# Side-chain edits in a minibinder for an Actinoplanes GAF sensor protein

The target is a putative GAF sensor protein from Actinoplanes, or possibly one domain of it. Its site combines helices and loops, with nonpolar side chains lying near acidic ones.

Target sequence: MRTDLYDRLADPARLIELARYDLGSDRLRAALDEVAQRSAKLLDAPASLVSVLGADAQQIIGEYGLGDWVAVAQGAAAEWAVCSRTVLKGEPYCVADFSDDPQYAANPFLATAGLRSYFGVPLVTPGGLMLGAHCVVDTRRRIYTGVDLAVLSDSADEAMEALLRHRRP

Starting minibinder, 78 residues: LDQYKLLIKNYFKSLKKIKKGEIPATEEGFEKAAKKIVKKLQKAGIKNTEKWKDNLADFLVKQFAIDTSKDFAKKNGL

Predicted complex (target, then binder):
């Protein structure tokens, strides 16, 4: 299971594409932080992030509202990152309550932070490659709606447009 | 007591000790570090923390492997 997740994330086409983006750009980070902030506000969620998944770890490239959780989430092993499921699924991924799912219920960082729900959409290149995810996280059990999906999807498109502007030829 | 902040503090303290070699980077060392984190949480009155021991050890193992791999690549220009 854990090995299978890393094997799937290690798809060479995906990693080669990901390596073309200047993820260290301050201008990109500022744009993605604004995307995360807007999604959090529009969806009435306390936290949001824009992330990419390498072969084995999550990198946060934009965020709002994560507080001290950022320290754990940045560089976290892909197995423990919720966004890995969104990337591997390749479609919107919703967890109404982490405590209802054994894979998340035993995660001490989610539990102690009081995090309950997640809604993420993949960051998809024009070539159909999944780089990462854009998501909101809430301290409440939550069933996300079609309006929430439309908002989050629009924000993910904006995030992907910002990424494309920082893609090396 | 903010149990999240206490967990984060002790988790990164343990990870730092393992990276420095103060706790062996072995299965037993990671388990010992996880037990210490759980003990700190229990002393602070946080309930039902024993169930986290194995997952905390796994968090430490995985993060150590990631951090070590990045340090190796950096040193060797990869």
């Amino acid at each position: 299971m854990r090995t299978d997740l890393y094997d799937r994330l290690a798809d060479p086409a995906r990693l080669i594409e990901l390596a073309r983006y200047d993820l260290g750009s301050d201008r990109l980070r500022a744009a993605l932080d604004e995307v995360a902030q807007r999604s959090a506000k529009l969806l009435d969620a306390p936290a949001s992030l824009v992330s990419v998944l390498g072969a084995d770890a999550q990198q946060i490239i934009g965020e709002y509202g994560l507080g001290d959780w950022v320290a754990v989430a940045q560089g976290a092993a892909a197995e423990w990152a919720v966004c890995s499921r969104t990337v591997l699924k390749g479609e919107p991924y919703c967890v109404a309550d982490f405590s209802d799912d054994p894979q998340y219920a035993a995660n001490p960082f989610l539990a102690t932070a009081g995090l309950r729900s997640y809604f993420g959409v993949p960051l998809v290149t024009p070539g159909g490659l999944m780089l990462g995810a854009h998501c909101v996280v809430d301290t409440r059990r939550r069933i996300y709606t079609g309006v929430d999906l439309a908002v989050l999807s629009d924000s993910a498109d904006e995030a992907m447009e910002a990424l494309l502007r920082h893609r090396r030829p | 007591l903010d149990q999240y902040k206490l967990l984060i503090k002790n988790y990164f303290k343990s990870l730092k000790k393992i990276k420095k070699g103060e706790i062996p980077a072995t299965e037993e060392g990671f388990e010992k570090a996880a037990k210490k984190i759980v003990k700190k949480l229990q002393k602070a009155g946080i309930k039902n923390t024993e169930k986290w021991k194995d997952n905390l050890a796994d968090f430490l193992v995985k993060q150590f492997a990631i951090d070590t791999s990045k340090d190796f690549a950096k040193k060797n220009g990869l």

The binder's first helix lies against target Asp68, Trp69 and Val72, and its third helix against target Ala77, Glu79 and Trp80. Both reach target Pro108, Phe109 and Thr112. All structures and binding effects here are computed and await experimental confirmation. Edits are always made in the binder, and each mutant is compared with the template, the best design up to that point.

## The third helix and the target loops

The first mutant has valine in place of Ile66, which rests on target Ala57 and Ala77. The edit is predicted to diminish binding and is set aside. Valine touches both alanines and also target Asp56, so lost partners do not explain the result; the shorter side chain may fill the space less well.

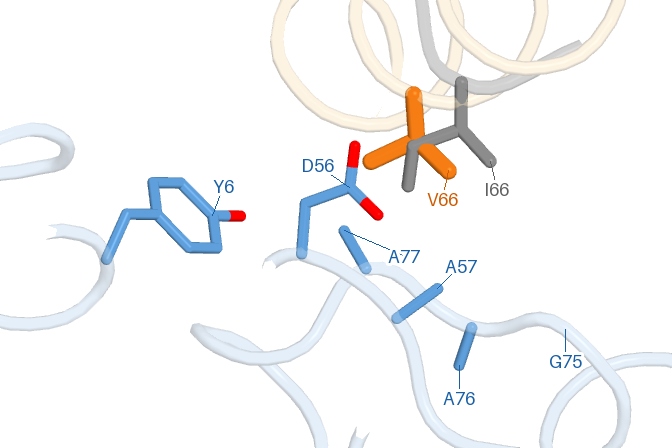
Valine (orange) in place of binder Ile66 (gray), with target residues including Asp56, Ala57 and Ala77 in blue. These views use one predicted model apiece and draw its polar contacts as dashes; only those that persist from model to model count as bonds in the text.

Binder Gln63 forms a hydrogen bond to the backbone of target Gly75. Lysine in place of Gln63 is predicted to boost binding, and this mutant becomes the template. The lysine only grazes target Gln74 and Gly75, which leaves the gain unexplained, although added positive charge might suit a site bearing acidic residues.

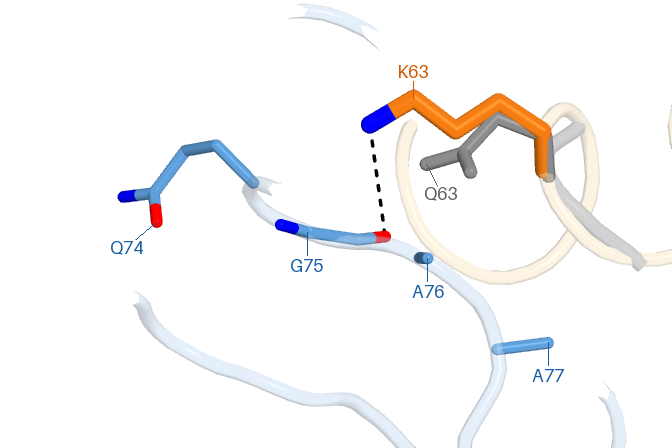
Lysine in place of binder Gln63, beside target Gln74, Gly75, Ala76 and Ala77.

Aspartate in place of Asn55 alters a residue that lies against target Trp80 and hydrogen-bonds to the backbone of target Ala106. It is predicted to be strongly deleterious, so asparagine stays. Aspartate makes only faint contact with target Ala106 and Pro108. Though similar in shape, it lacks the amide that can donate a hydrogen bond to a backbone carbonyl, a likely reason for the loss.

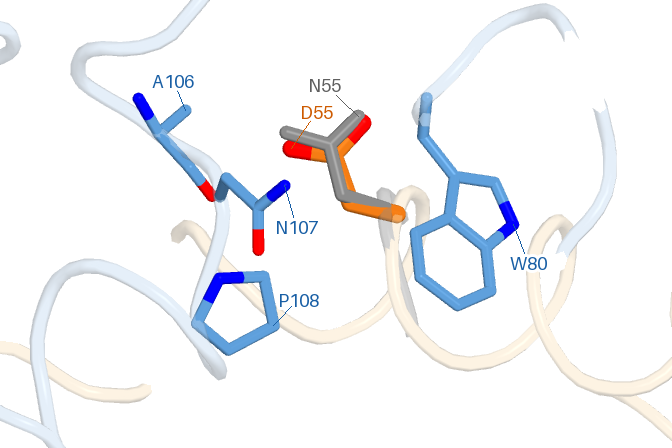
Aspartate in place of binder Asn55, with target Trp80, Ala106, Asn107 and Pro108.

## Around target Phe109 and Thr112

In the binder's first helix, Tyr11 leans on target Phe109. Methionine in place of Tyr11 is predicted to diminish binding sharply and is not adopted. The mutant cannot be placed reliably on the target, so its contacts are unknown. A flexible side chain may be a poor substitute for a broad ring against the phenylalanine.

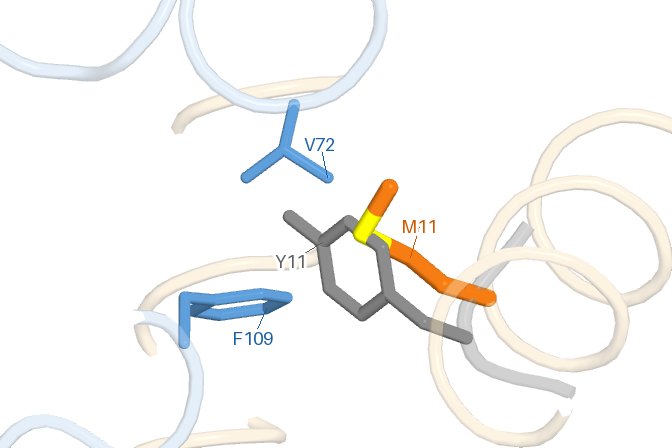
Methionine in place of binder Tyr11, near target Val72 and Phe109.

The next mutant combines phenylalanine in place of Gln3, leucine in place of Tyr4 and glutamine in place of Glu27. In the template, Gln3 touches target Thr112, Tyr4 touches target Thr112 and Ala113, and Glu27, in the second helix, has no lasting partner on the target. The combination is predicted to be beneficial, and all three edits enter the template. Phe3 and Leu4 keep those contacts, Leu4 adds target Trp69, and binder Lys5 now meets target Asp68, although binder Asp2 also nears that like charge. Better nonpolar packing is plausible, but no single edit can be credited.

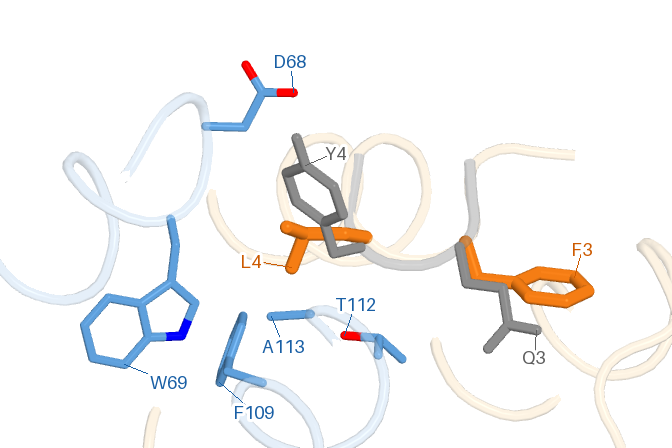
Leucine in place of binder Tyr4 and phenylalanine in place of Gln3, with target Trp69, Thr112 and Ala113.

Leucine in place of Lys51 changes a binder loop residue that makes no persistent contact with the target. The edit is predicted to be neutral and is not retained. Leucine reaches target Ala106, but this peripheral contact apparently adds little.

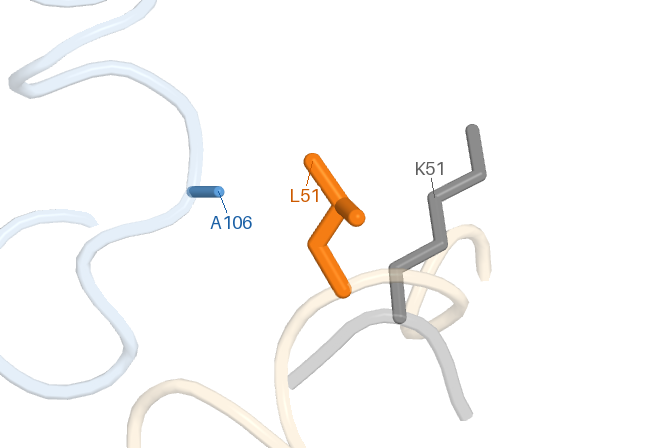
Leucine in place of binder Lys51, next to target Ala106.

Valine in place of Leu7 comes together with leucine in place of Phe59. Binder Leu7 sits on target Pro108, Phe109 and Thr112, while binder Phe59 meets target Trp80, Asn107 and Phe109. The pair is predicted to diminish binding greatly, and the template stands. No dependable arrangement of the complex emerges. Shrinking side chains on both helices may undermine the packing around target Phe109, though the share of each edit is unknown.

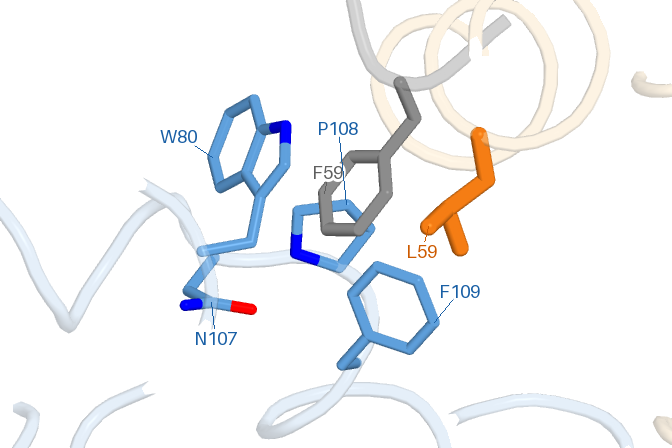
Leucine in place of binder Phe59, with target Trp80, Asn107, Pro108 and Phe109.

## Target Glu79 and the neighbouring nonpolar surface

Binder Lys62 forms a salt bridge with target Glu79 and lies along target Ala77. Asparagine in place of Lys62 is predicted to be highly deleterious, and lysine is kept. Asparagine still touches Ala77, but the salt bridge disappears, as do the hydrogen bond from binder Asp58 to target Trp80 and the contact of binder Phe12 with target Val72. A short, neutral side chain probably cannot secure this edge of the site as lysine does.

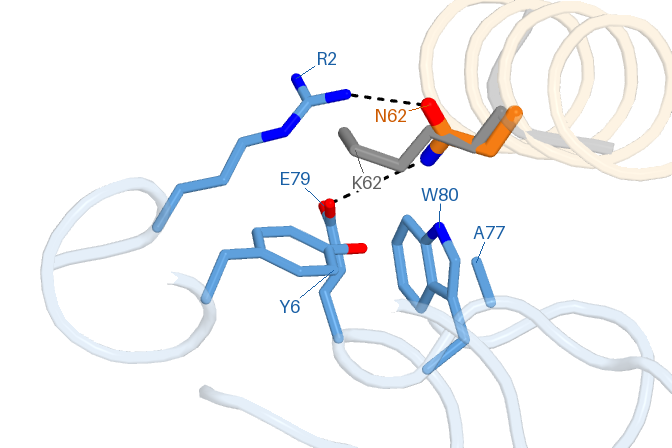
Asparagine in place of binder Lys62, near target Ala77, Glu79 and Trp80.

Another mutant carries tyrosine in place of Phe3 and serine in place of Tyr11, where the old residues touch target Thr112 and Phe109, respectively. It is predicted to diminish binding and is dropped. Tyr3 maintains the Thr112 contact, whereas Ser11 scarcely reaches Phe109, and contacts elsewhere are both gained and lost. Removal of the ring at position 11 is a possible cause, consistent with the methionine mutant, but these two edits are not tested separately.

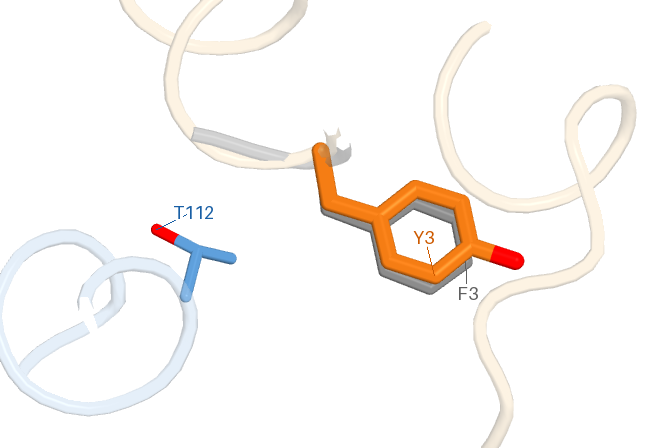
Tyrosine in place of binder Phe3, beside target Thr112.

Tyrosine in place of Lys5, tryptophan in place of Leu56 and phenylalanine in place of Lys62 are introduced together. Beforehand, Lys5 touches target Asp68, Leu56 covers target Pro108 and Phe109, and Lys62 meets target Ala77 and pairs with Glu79. This set is predicted to be severely deleterious and is not carried forward. The binder shifts: Tyr5 only brushes Asp68, Trp56 extends to target Thr112, and Phe62 lies on target Trp80 with no salt bridge. Binder Leu4 loses target Thr112, and binder Leu7 loses target Pro108. The missing charge pair and extra central bulk could both contribute.

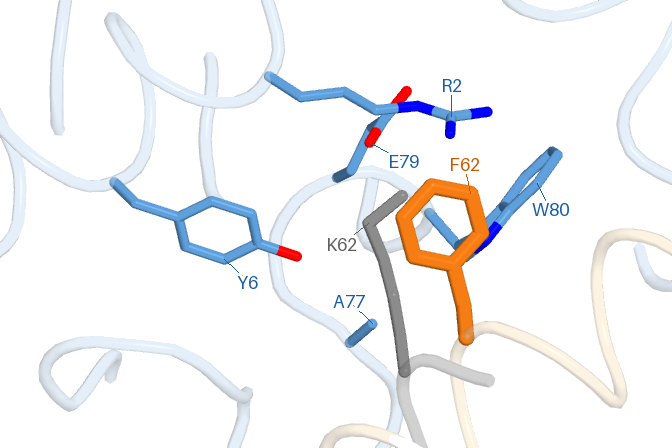
Phenylalanine in place of binder Lys62, with target Ala77, Glu79 and Trp80.

## The binder's periphery and its contact helices

Binder Glu22 occupies a loop away from the target. Lysine in place of Glu22 is predicted to leave binding essentially unchanged, and glutamate remains. Lysine likewise finds no partner, so the charge reversal is probably too remote to matter.

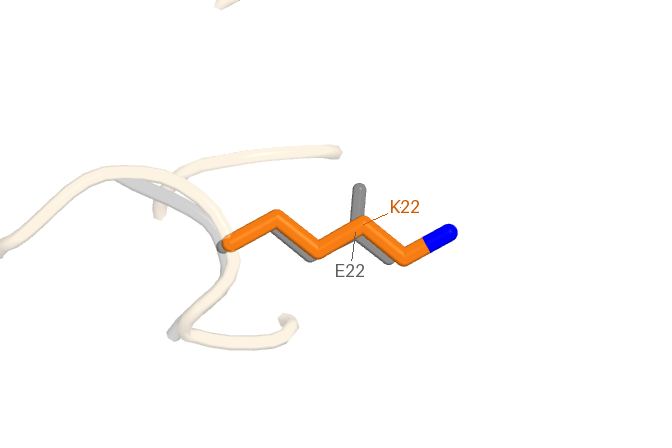
Lysine in place of binder Glu22, with no target residue close enough to show.

Phenylalanine in place of Leu4 is paired with glutamine in place of Lys63. Leu4 contacts target Trp69, Thr112 and Ala113, and in the current template Lys63 hydrogen-bonds to the backbone of target Gly75. Together the edits are predicted to be neutral, and neither is kept. Phe4 adds target Asp68, Val72 and Phe109, Gln63 preserves the hydrogen bond, and binder Asp2 and Lys5 no longer engage Asp68. Since lysine is favored at position 63 in the earlier comparison, opposing effects may cancel here.

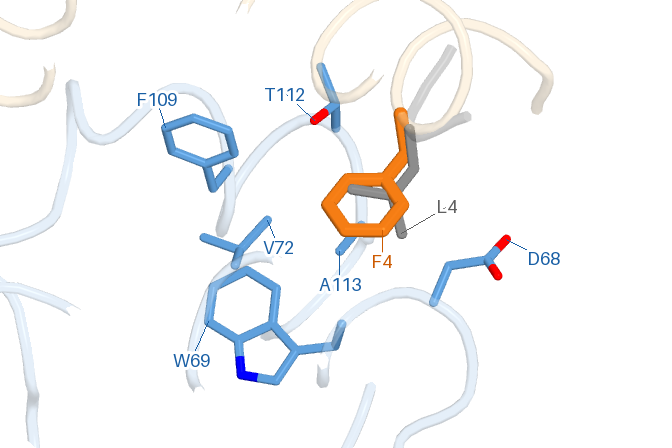
Phenylalanine in place of binder Leu4, among target Asp68, Trp69, Val72, Phe109, Thr112 and Ala113.

Alanine in place of Ser69 affects a position in the binder's third helix with no sustained target contact. This edit is predicted to be neutral, leaving the template as it is. Alanine also stays clear of the target, and binder Asp2 no longer sits near target Asp68, with no evident benefit.

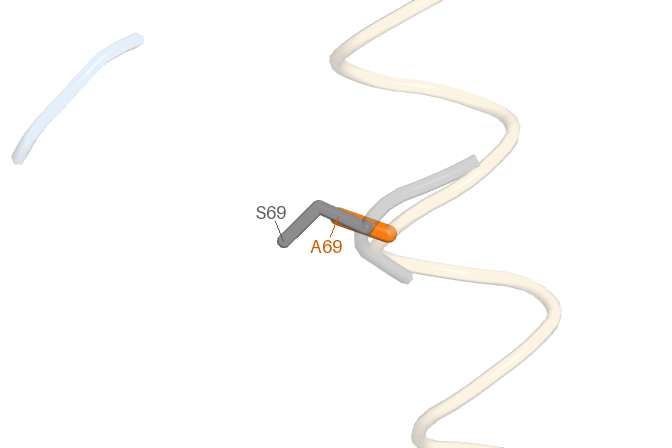
Alanine in place of binder Ser69, with no target residue in range.

The following mutant has alanine in place of Lys53 as well as alanine in place of Ser69; neither old residue steadily touches the target. The pair is predicted to boost binding, and both edits join the template. Neither alanine engages the target, but binder Trp52 gains a contact with target Ala106. The neutral result for Ala69 alone points to Ala53, by itself or in combination. Alanine favors helices and may steady the third helix beside Trp52.

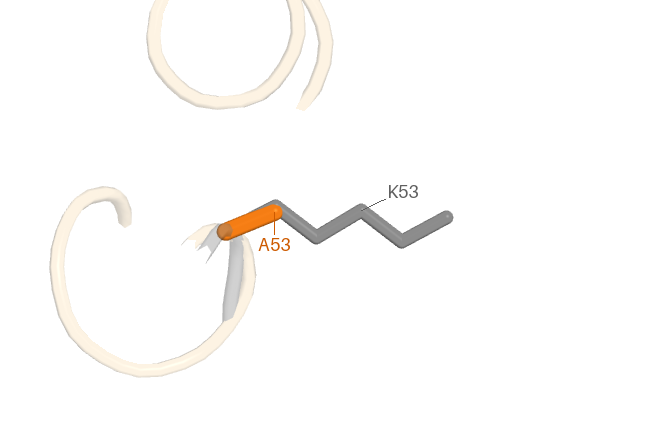
Alanine in place of binder Lys53, with no target residue near enough to draw.

Isoleucine in place of Leu4 accompanies phenylalanine in place of Leu7. Leu4 lies against target Trp69, Thr112 and Ala113, and Leu7 against target Pro108, Phe109 and Thr112. The mutant is predicted to diminish binding markedly, so both leucines stay. The new residues retain those partners and Phe7 adds target Val72, but binder Ile8 and Leu56 lose touch with target Phe109. The larger ring may crowd its neighbours, and isoleucine's branching near the backbone may suit the helix less well.

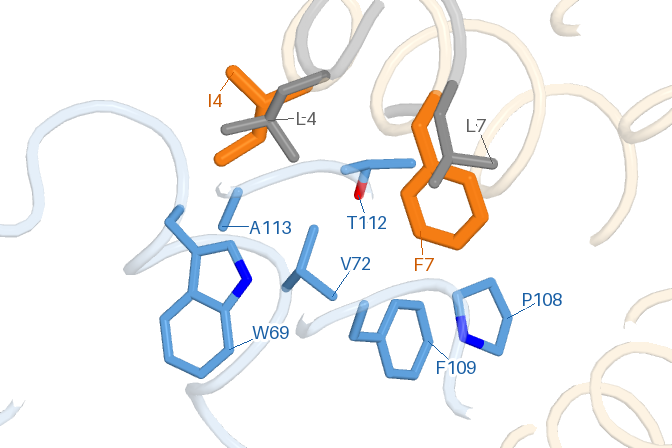
Isoleucine in place of binder Leu4 and phenylalanine in place of Leu7, with target Trp69, Val72, Phe109 and Thr112.

Glutamate in place of Gln27, glutamine in place of Trp52 and glutamate in place of Ile66 make up a further mutant. Gln27 has no regular target partner, Trp52 spans target Ala106, Pro108, Ala111 and Thr112, and Ile66 rests on target Ala57 and Ala77. The edits are predicted to be strongly deleterious and are discarded. Gln52 hydrogen-bonds to the backbone of target Ala105 and touches Ala106, while Glu66 disengages. The binder moves, bringing its Ile46 onto target Ala111 and Thr112 and pulling its Leu7 off target Pro108 and Phe109. Lost nonpolar coverage along the third helix is a likely cause, though the individual effects are unresolved.

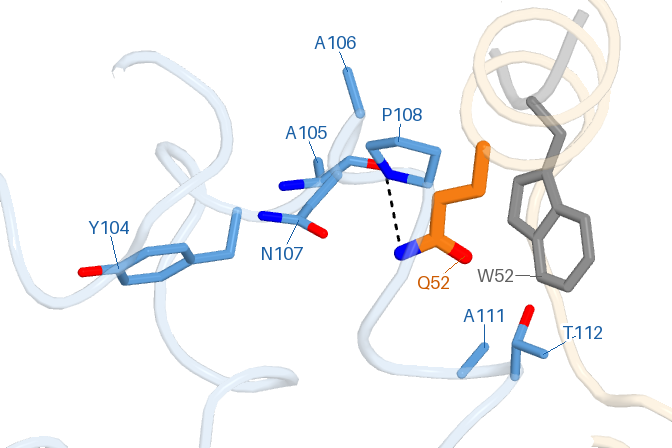
Glutamine in place of binder Trp52, with target Ala105, Ala106, Pro108, Ala111 and Thr112.

## The interface as a whole

The best design has lysine in place of Gln63, phenylalanine in place of Gln3, leucine in place of Tyr4, glutamine in place of Glu27, and alanine in place of both Lys53 and Ser69. Together these edits are predicted to boost binding greatly over the start, and the interface is modelled with confidence.

Final sequence: LDFLKLLIKNYFKSLKKIKKGEIPATQEGFEKAAKKIVKKLQKAGIKNTEKWADNLADFLVKKFAIDTAKDFAKKNGL

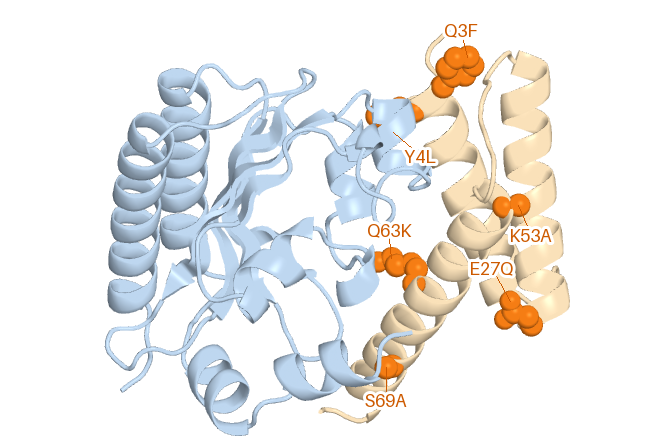
The final complex, with the target pale blue, the binder pale orange and side chains that differ from the start as orange spheres.

The predictions favor a closely fitted nonpolar surface over target Pro108, Phe109 and Thr112, supplied by binder Leu7, Ile8 and Leu56 and the rings of Tyr11, Trp52 and Phe59, with Phe3 and Leu4 alongside. Among these, only Tyr11 is tested alone; support for the rest comes from contacts or combined edits. Around this centre, the predictions favor an amide at binder position 55 for the target Ala106 backbone, lysine at 62 for target Glu79, lysine over glutamine at 63, and isoleucine over valine at 66. Alanine at 53, alongside alanine at 69, appears to help indirectly.

They disfavor removing the ring at binder position 11, placing an acid at 55 or giving up the salt bridge at 62. Combined edits also caution against shrinking the central side chains, enlarging those at 7 and 56, or making 52 and 66 polar. Reaching more target residues does not by itself improve predicted binding.